Researcher: The target is a xanthine dehydrogenase accessory factor from Gammaproteobacteria, possibly one domain of it: MQVDGERISIRMGAVYRVLLAGLSPVAEFCASFAVAMGYEVIVCDPRVEVTSGFSMPGVEVRGVLPAVFIAEGGCHSSTAVLALTHDPKLDDLSMLEAVRTEAFYIGAMGSMRTSSKRLERLGRIGGLDARVLERIHAPIGLNLGSKTPSEIAIAVMADILRVANGVSRAEV

The starting binder is a nanobody, numbered sequentially along its chain: EVQLVESGGGLVQAGGSLRLSCVASGITVEDSIMAWYRQPPGNERDWVATIYQEIIYYADSVKGRFTVSRDNAKNTLYLQMNSLEPEDTATYYCWDYRRRIWGQGTLVTVSS

Where do they meet?

Modeller: The site spans the target's helical residues Lys89, Asp92, Leu93, Glu97 and Ile125, plus loop residues such as Leu65 and Asp87. The nanobody contacts it mainly through CDR2 and CDR3. Structures and outcomes here are all predictions, with no binding measured.

Researcher: In CDR3, Tyr97 rests against the target's Glu97. What does Y97L do?

Modeller: The candidate ranks far worse, and the model cannot place it reliably. Losing that one contact hardly explains so large a drop.

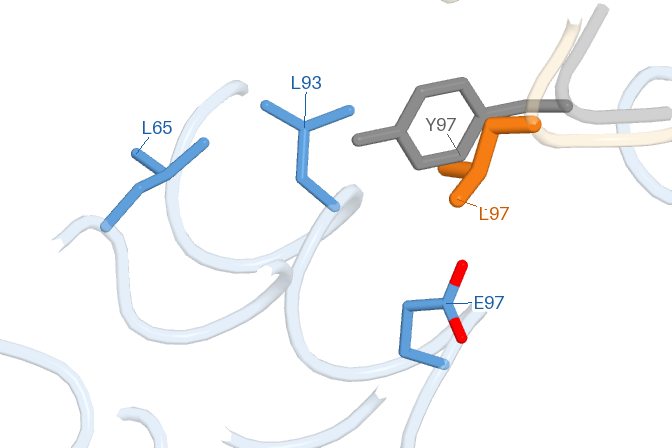
Y97L near the target's Leu65, Leu93 and Glu97, with the old side chain gray, the new one orange and target residues blue. In every panel, a dashed line is a polar contact in that particular model; some don't hold up in repeat predictions, and the text doesn't count them.

Researcher: CDR2's Tyr57 touches the target's Pro46, Leu65, Leu90 and Leu93, and hydrogen-bonds to Asp87 and the Leu90 backbone. What about Y57E?

Modeller: Predicted affinity falls sharply, leaving no dependable pose. Glutamate probably suits neither the leucines nor the acidic Asp87.

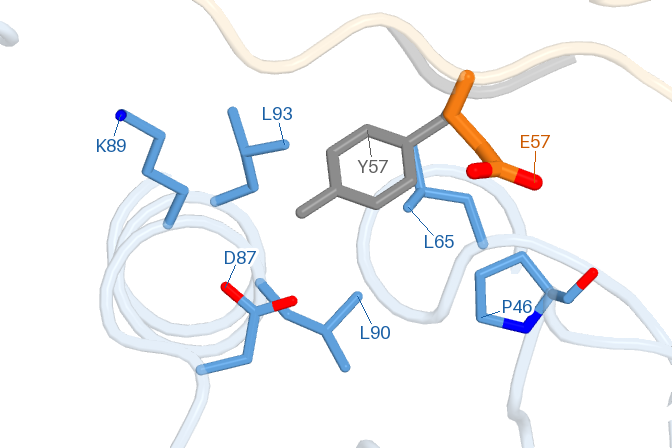
Y57E overlaid on the earlier pose, by the target's Leu65, Asp87 and Leu90.

Researcher: The binder's Arg100, in CDR3, forms a salt bridge with the target's Glu97 but lies against the target's own Arg100. And R100Y?

Modeller: It ranks worse. Tyrosine touches both residues and hydrogen-bonds to Glu97. The salt bridge may be worth more than relief from the like charge.

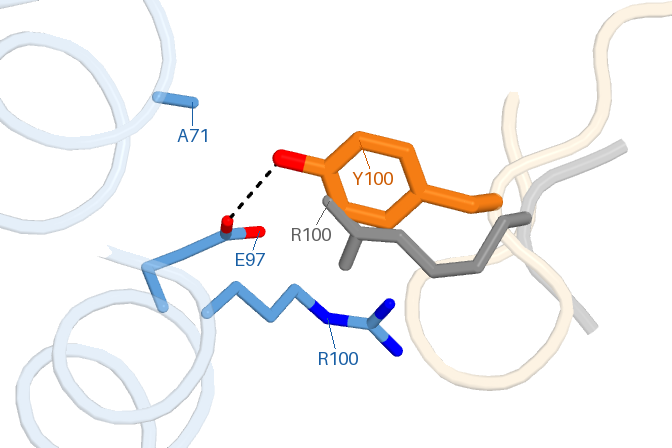
R100Y beside the target's Glu97 and Arg100.

Researcher: R98H/R100G changes that arginine along with the binder's Arg98, which contacts the target's Ile125, Gly126 and Gly127 and hydrogen-bonds to the Arg124 backbone.

Modeller: That is a large predicted loss, with no trustworthy placement. Glycine cannot form the salt bridge, but either swap could be responsible.

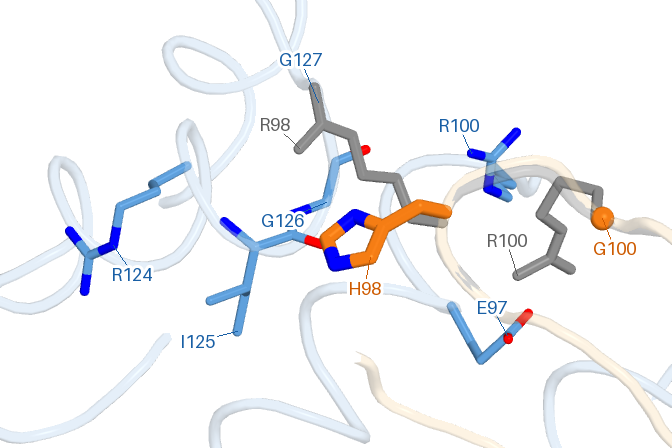
R98H/R100G overlaid on the earlier pose, near the target's Glu97, Arg100 and Ile125.

Researcher: What if R98N alone alters the contact with that target stretch, Arg124 to Gly127?

Modeller: The nanobody is less likely to bind, by the model. Asparagine keeps only the Ile125 contact, so a short polar side chain seems to cover too little surface.

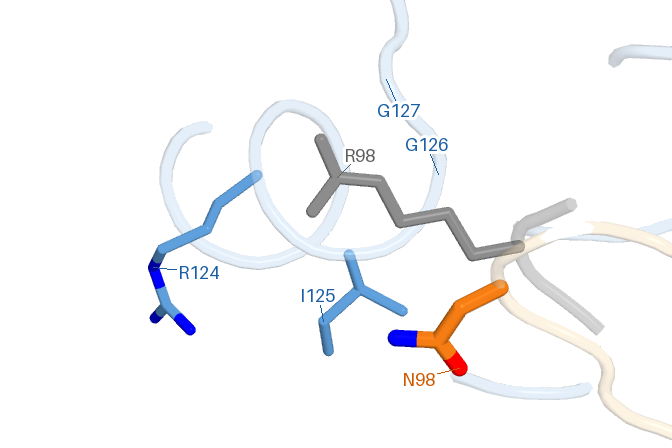
R98N by the target's Arg124, Ile125, Gly126 and Gly127.

Researcher: Y52F/Y57K changes both Tyr57 and its CDR2 neighbour Tyr52, which lies against the target's Lys89, Asp92, Leu93 and Ile125 and hydrogen-bonds to Asp92.

Modeller: The pair ranks far worse, and the binder shifts. Phe52 touches the target's Leu65, Lys89 and Leu93, while Lys57 bonds to the backbone at Pro46 and Gly63. Neither aspartate keeps its tyrosine hydrogen bond, which may explain the move, though the swaps cannot be judged separately.

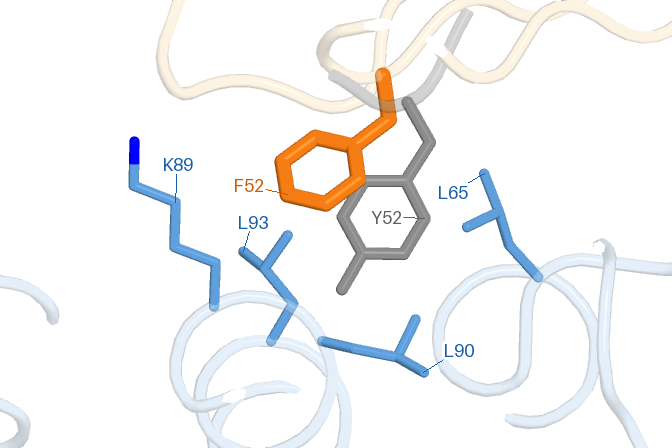
Y52F with the old binder overlaid on the new pose, near the target's Leu65, Lys89 and Leu93.

Researcher: How does Y52D fare, with aspartate replacing the ring between the target's Lys89 and Ile125?

Modeller: Predicted affinity drops steeply, and the pose becomes uncertain. Aspartate likely loses the packing and brings a negative charge toward the target's Asp92.

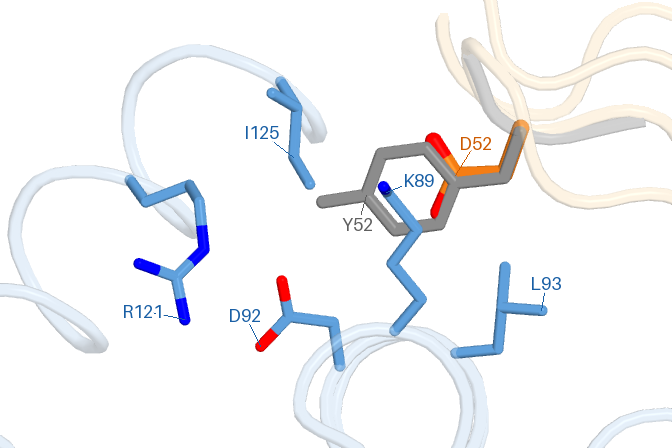
Y52D overlaid on the earlier pose, by the target's Lys89, Asp92 and Leu93.

Researcher: And Y52L, at that same contact with the target's Asp92 and Leu93?

Modeller: It ranks much worse, without a reliable pose. Hydrophobicity alone appears insufficient, as leucine lacks both the ring and the hydroxyl.

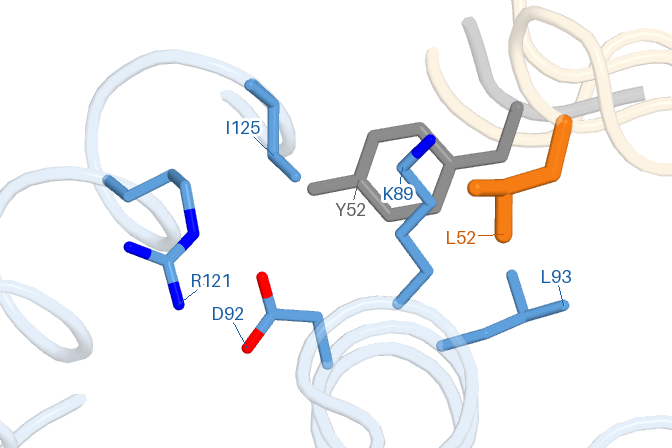
Y52L among the target's Lys89, Asp92, Leu93 and Ile125.

Researcher: Y57H replaces the tyrosine reaching the target's Asp87 and Leu90. What follows?

Modeller: A large predicted loss, and no convincing placement. Histidine is aromatic and can hydrogen-bond, but may be too short to reach those partners.

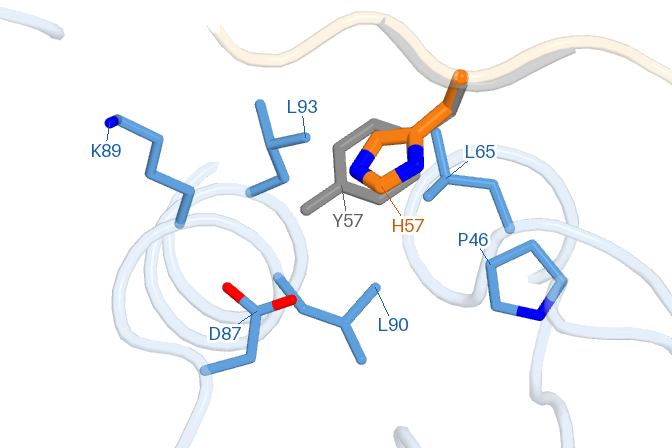
Y57H overlaid on the earlier pose, near the target's Leu65, Asp87 and Leu90.

Researcher: Y97F/R100S changes both binder residues touching the target's Glu97.

Modeller: By the model, this candidate is far less likely to bind, and its pose is unresolved. A hydroxyl and a salt-bridging charge go together, so the cause is unclear.

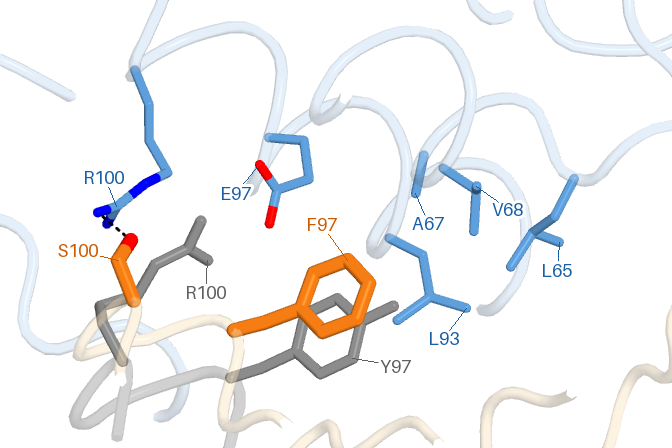
Y97F/R100S near the target's Leu93, Glu97 and Arg100.

Researcher: Ile55 in CDR2 leans on the target's Lys89. What about I55L?

Modeller: Predicted affinity falls. Leucine still touches Lys89, and the binder's Thr50 gains contact with the target's Leu65, so the contacts offer no clear reason.

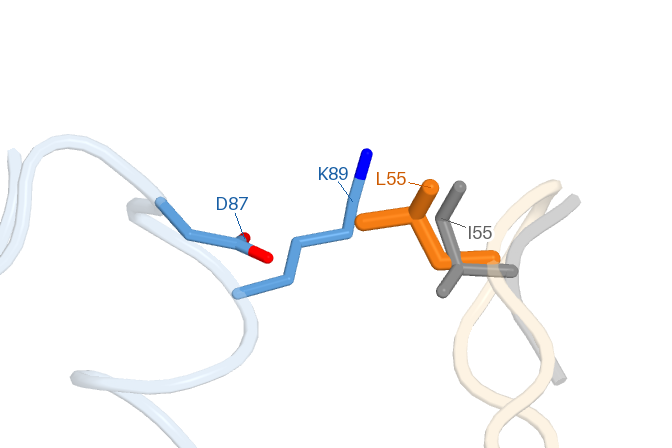
I55L beside the target's Asp87 and Lys89.

Researcher: And I55S, at the same contact with the target's Lys89?

Modeller: It ranks better and becomes the running best. Serine only grazes Lys89, and the binder's Tyr57 loses contact with the target's Pro46. A small polar residue may suit this charged neighbourhood better than either hydrophobic one.

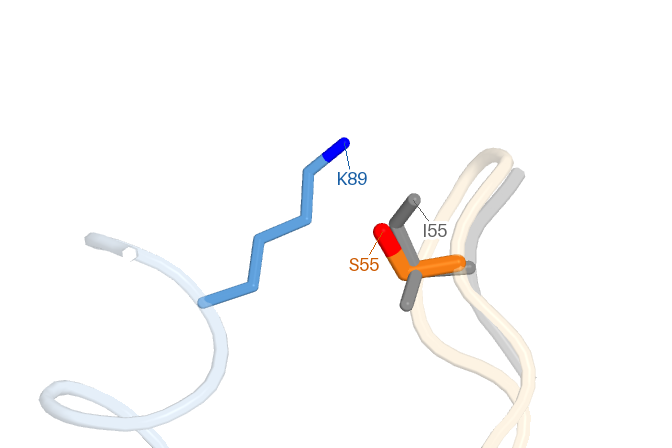
I55S beside the target's Lys89.

Researcher: With Ser55 in place, the binder's Tyr97 touches the target's Leu93 and Glu97. What does Y97L do here?

Modeller: It gives a predicted gain and joins the running best. Leucine now meets the target's Leu96, a plausible hydrophobic match. The same swap ranked far worse alongside Ile55, and the contacts do not explain the reversal.

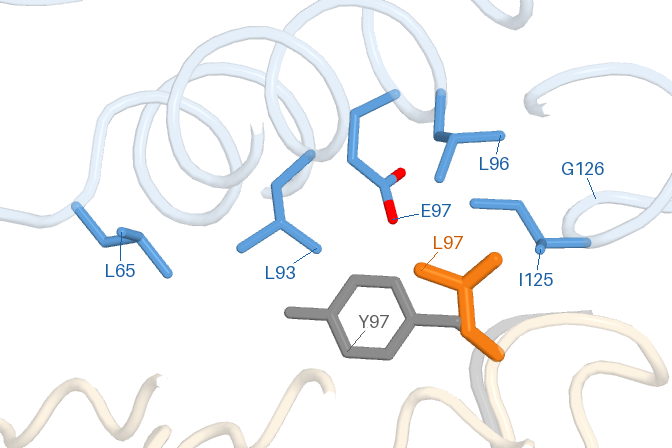
Y97L near the target's Leu93, Leu96 and Glu97.

Researcher: CDR2's Glu54 forms a salt bridge with the target's Lys89. What happens with E54A?

Modeller: The ranking is essentially unchanged, so Glu54 stays. Alanine makes no lasting target contact, suggesting that this bridge contributes little.

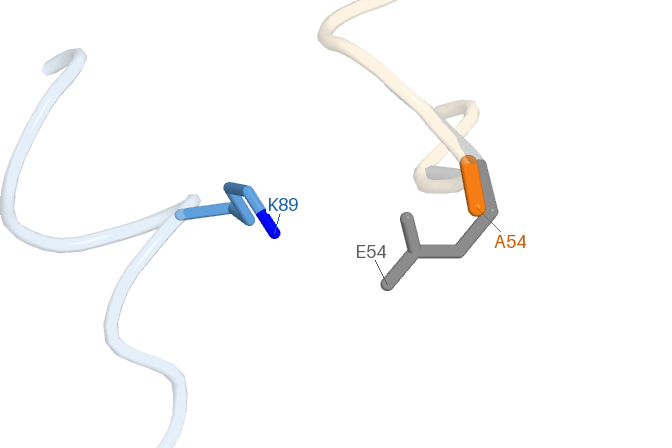
E54A near the target's Lys89.

Researcher: Y57L/R98W replaces the tyrosine bonded to the target's Asp87 and Leu90, and the arginine lying along Ile125 to Gly127.

Modeller: Predicted affinity falls a long way, with no credible pose. Losing the tyrosine's hydrogen bonds would fit earlier results, but tryptophan's bulk could also contribute.

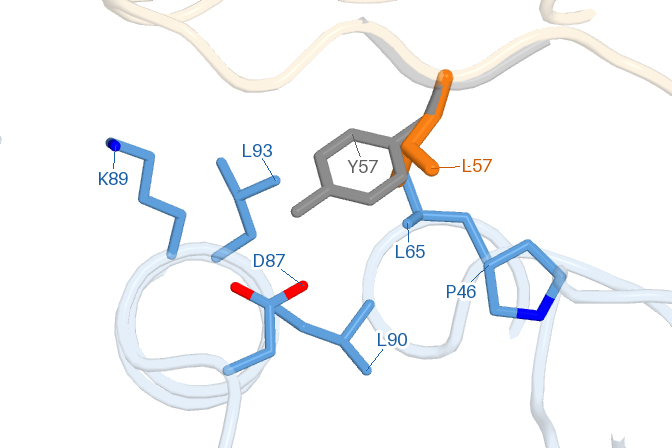
Y57L overlaid on the earlier pose, by the target's Leu65, Asp87 and Leu90.

Researcher: Q53D/R98I changes that same arginine and CDR2's Gln53, which touches and hydrogen-bonds to the target's Lys89.

Modeller: This candidate ranks better, and both swaps enter the running best. Asp53 forms a salt bridge with Lys89 as Glu54 loses its own. Ile98 contacts the target's Leu96, Ile125 and Gly126, and its backbone hydrogen-bonds to the target's Arg100. Charge pairing and hydrophobic packing could each help, but neither swap is isolated.

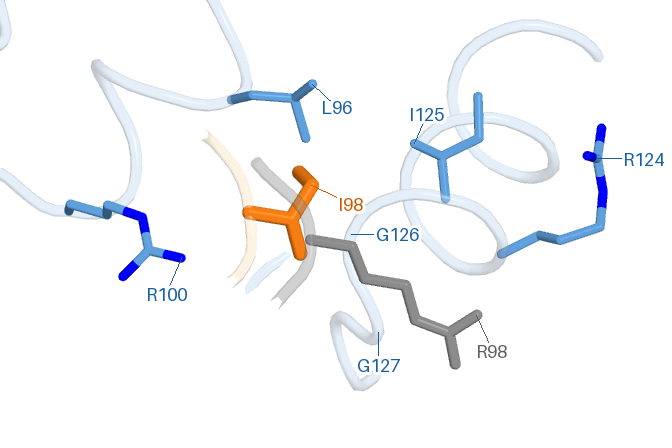
R98I near the target's Leu96, Arg100, Ile125 and Gly126.

Researcher: T50W/Y52Q changes CDR2's Thr50, now against the target's Leu65, and the tyrosine bonded to the target's Asp92.

Modeller: It ranks far worse and cannot be placed with confidence. Glutamine probably misses the ring's packing, and tryptophan may crowd the interface.

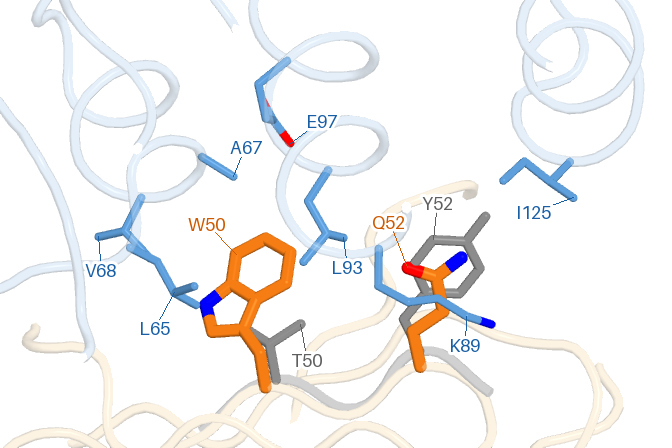
T50W/Y52Q near the target's Leu65, Lys89 and Leu93.

Researcher: Which design is best overall?

Modeller: The one carrying Q53D/I55S/Y97L/R98I, which ranks far better than the start and has a confidently predicted interface: EVQLVESGGGLVQAGGSLRLSCVASGITVEDSIMAWYRQPPGNERDWVATIYDESIYYADSVKGRFTVSRDNAKNTLYLQMNSLEPEDTATYYCWDLIRRIWGQGTLVTVSS

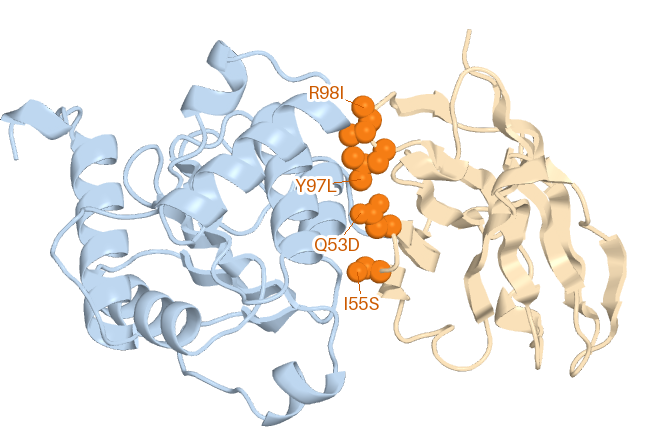
The whole final complex, with the target pale blue, the binder pale orange and changed side chains as orange spheres.

Researcher: What does this target want from a binder?

Modeller: The predictions favor tyrosines at binder positions 52 and 57, packing around the target's Leu93 while hydrogen-bonding to Asp92 and Asp87, respectively. The binder's Ile33, Trp47 and Thr50 add packing against the target's Leu93, Leu65 and Val68. Near the target's Lys89, a small polar residue is favored at binder position 55, while 54 tolerates alanine.

Aspartate at binder position 53 and isoleucine at 98 are favored as a pair, facing the target's Lys89 and its Leu96 and Ile125. Binder position 100 does best as arginine, paired with the target's Glu97. Leucine at binder position 97 helps only with Ser55 present, and has no steady contact in the final model.

The predictions argue against replacing Tyr52 or Tyr57, especially with acidic residues, and against leucine at 55, asparagine at 98 or giving up the binder's Arg100.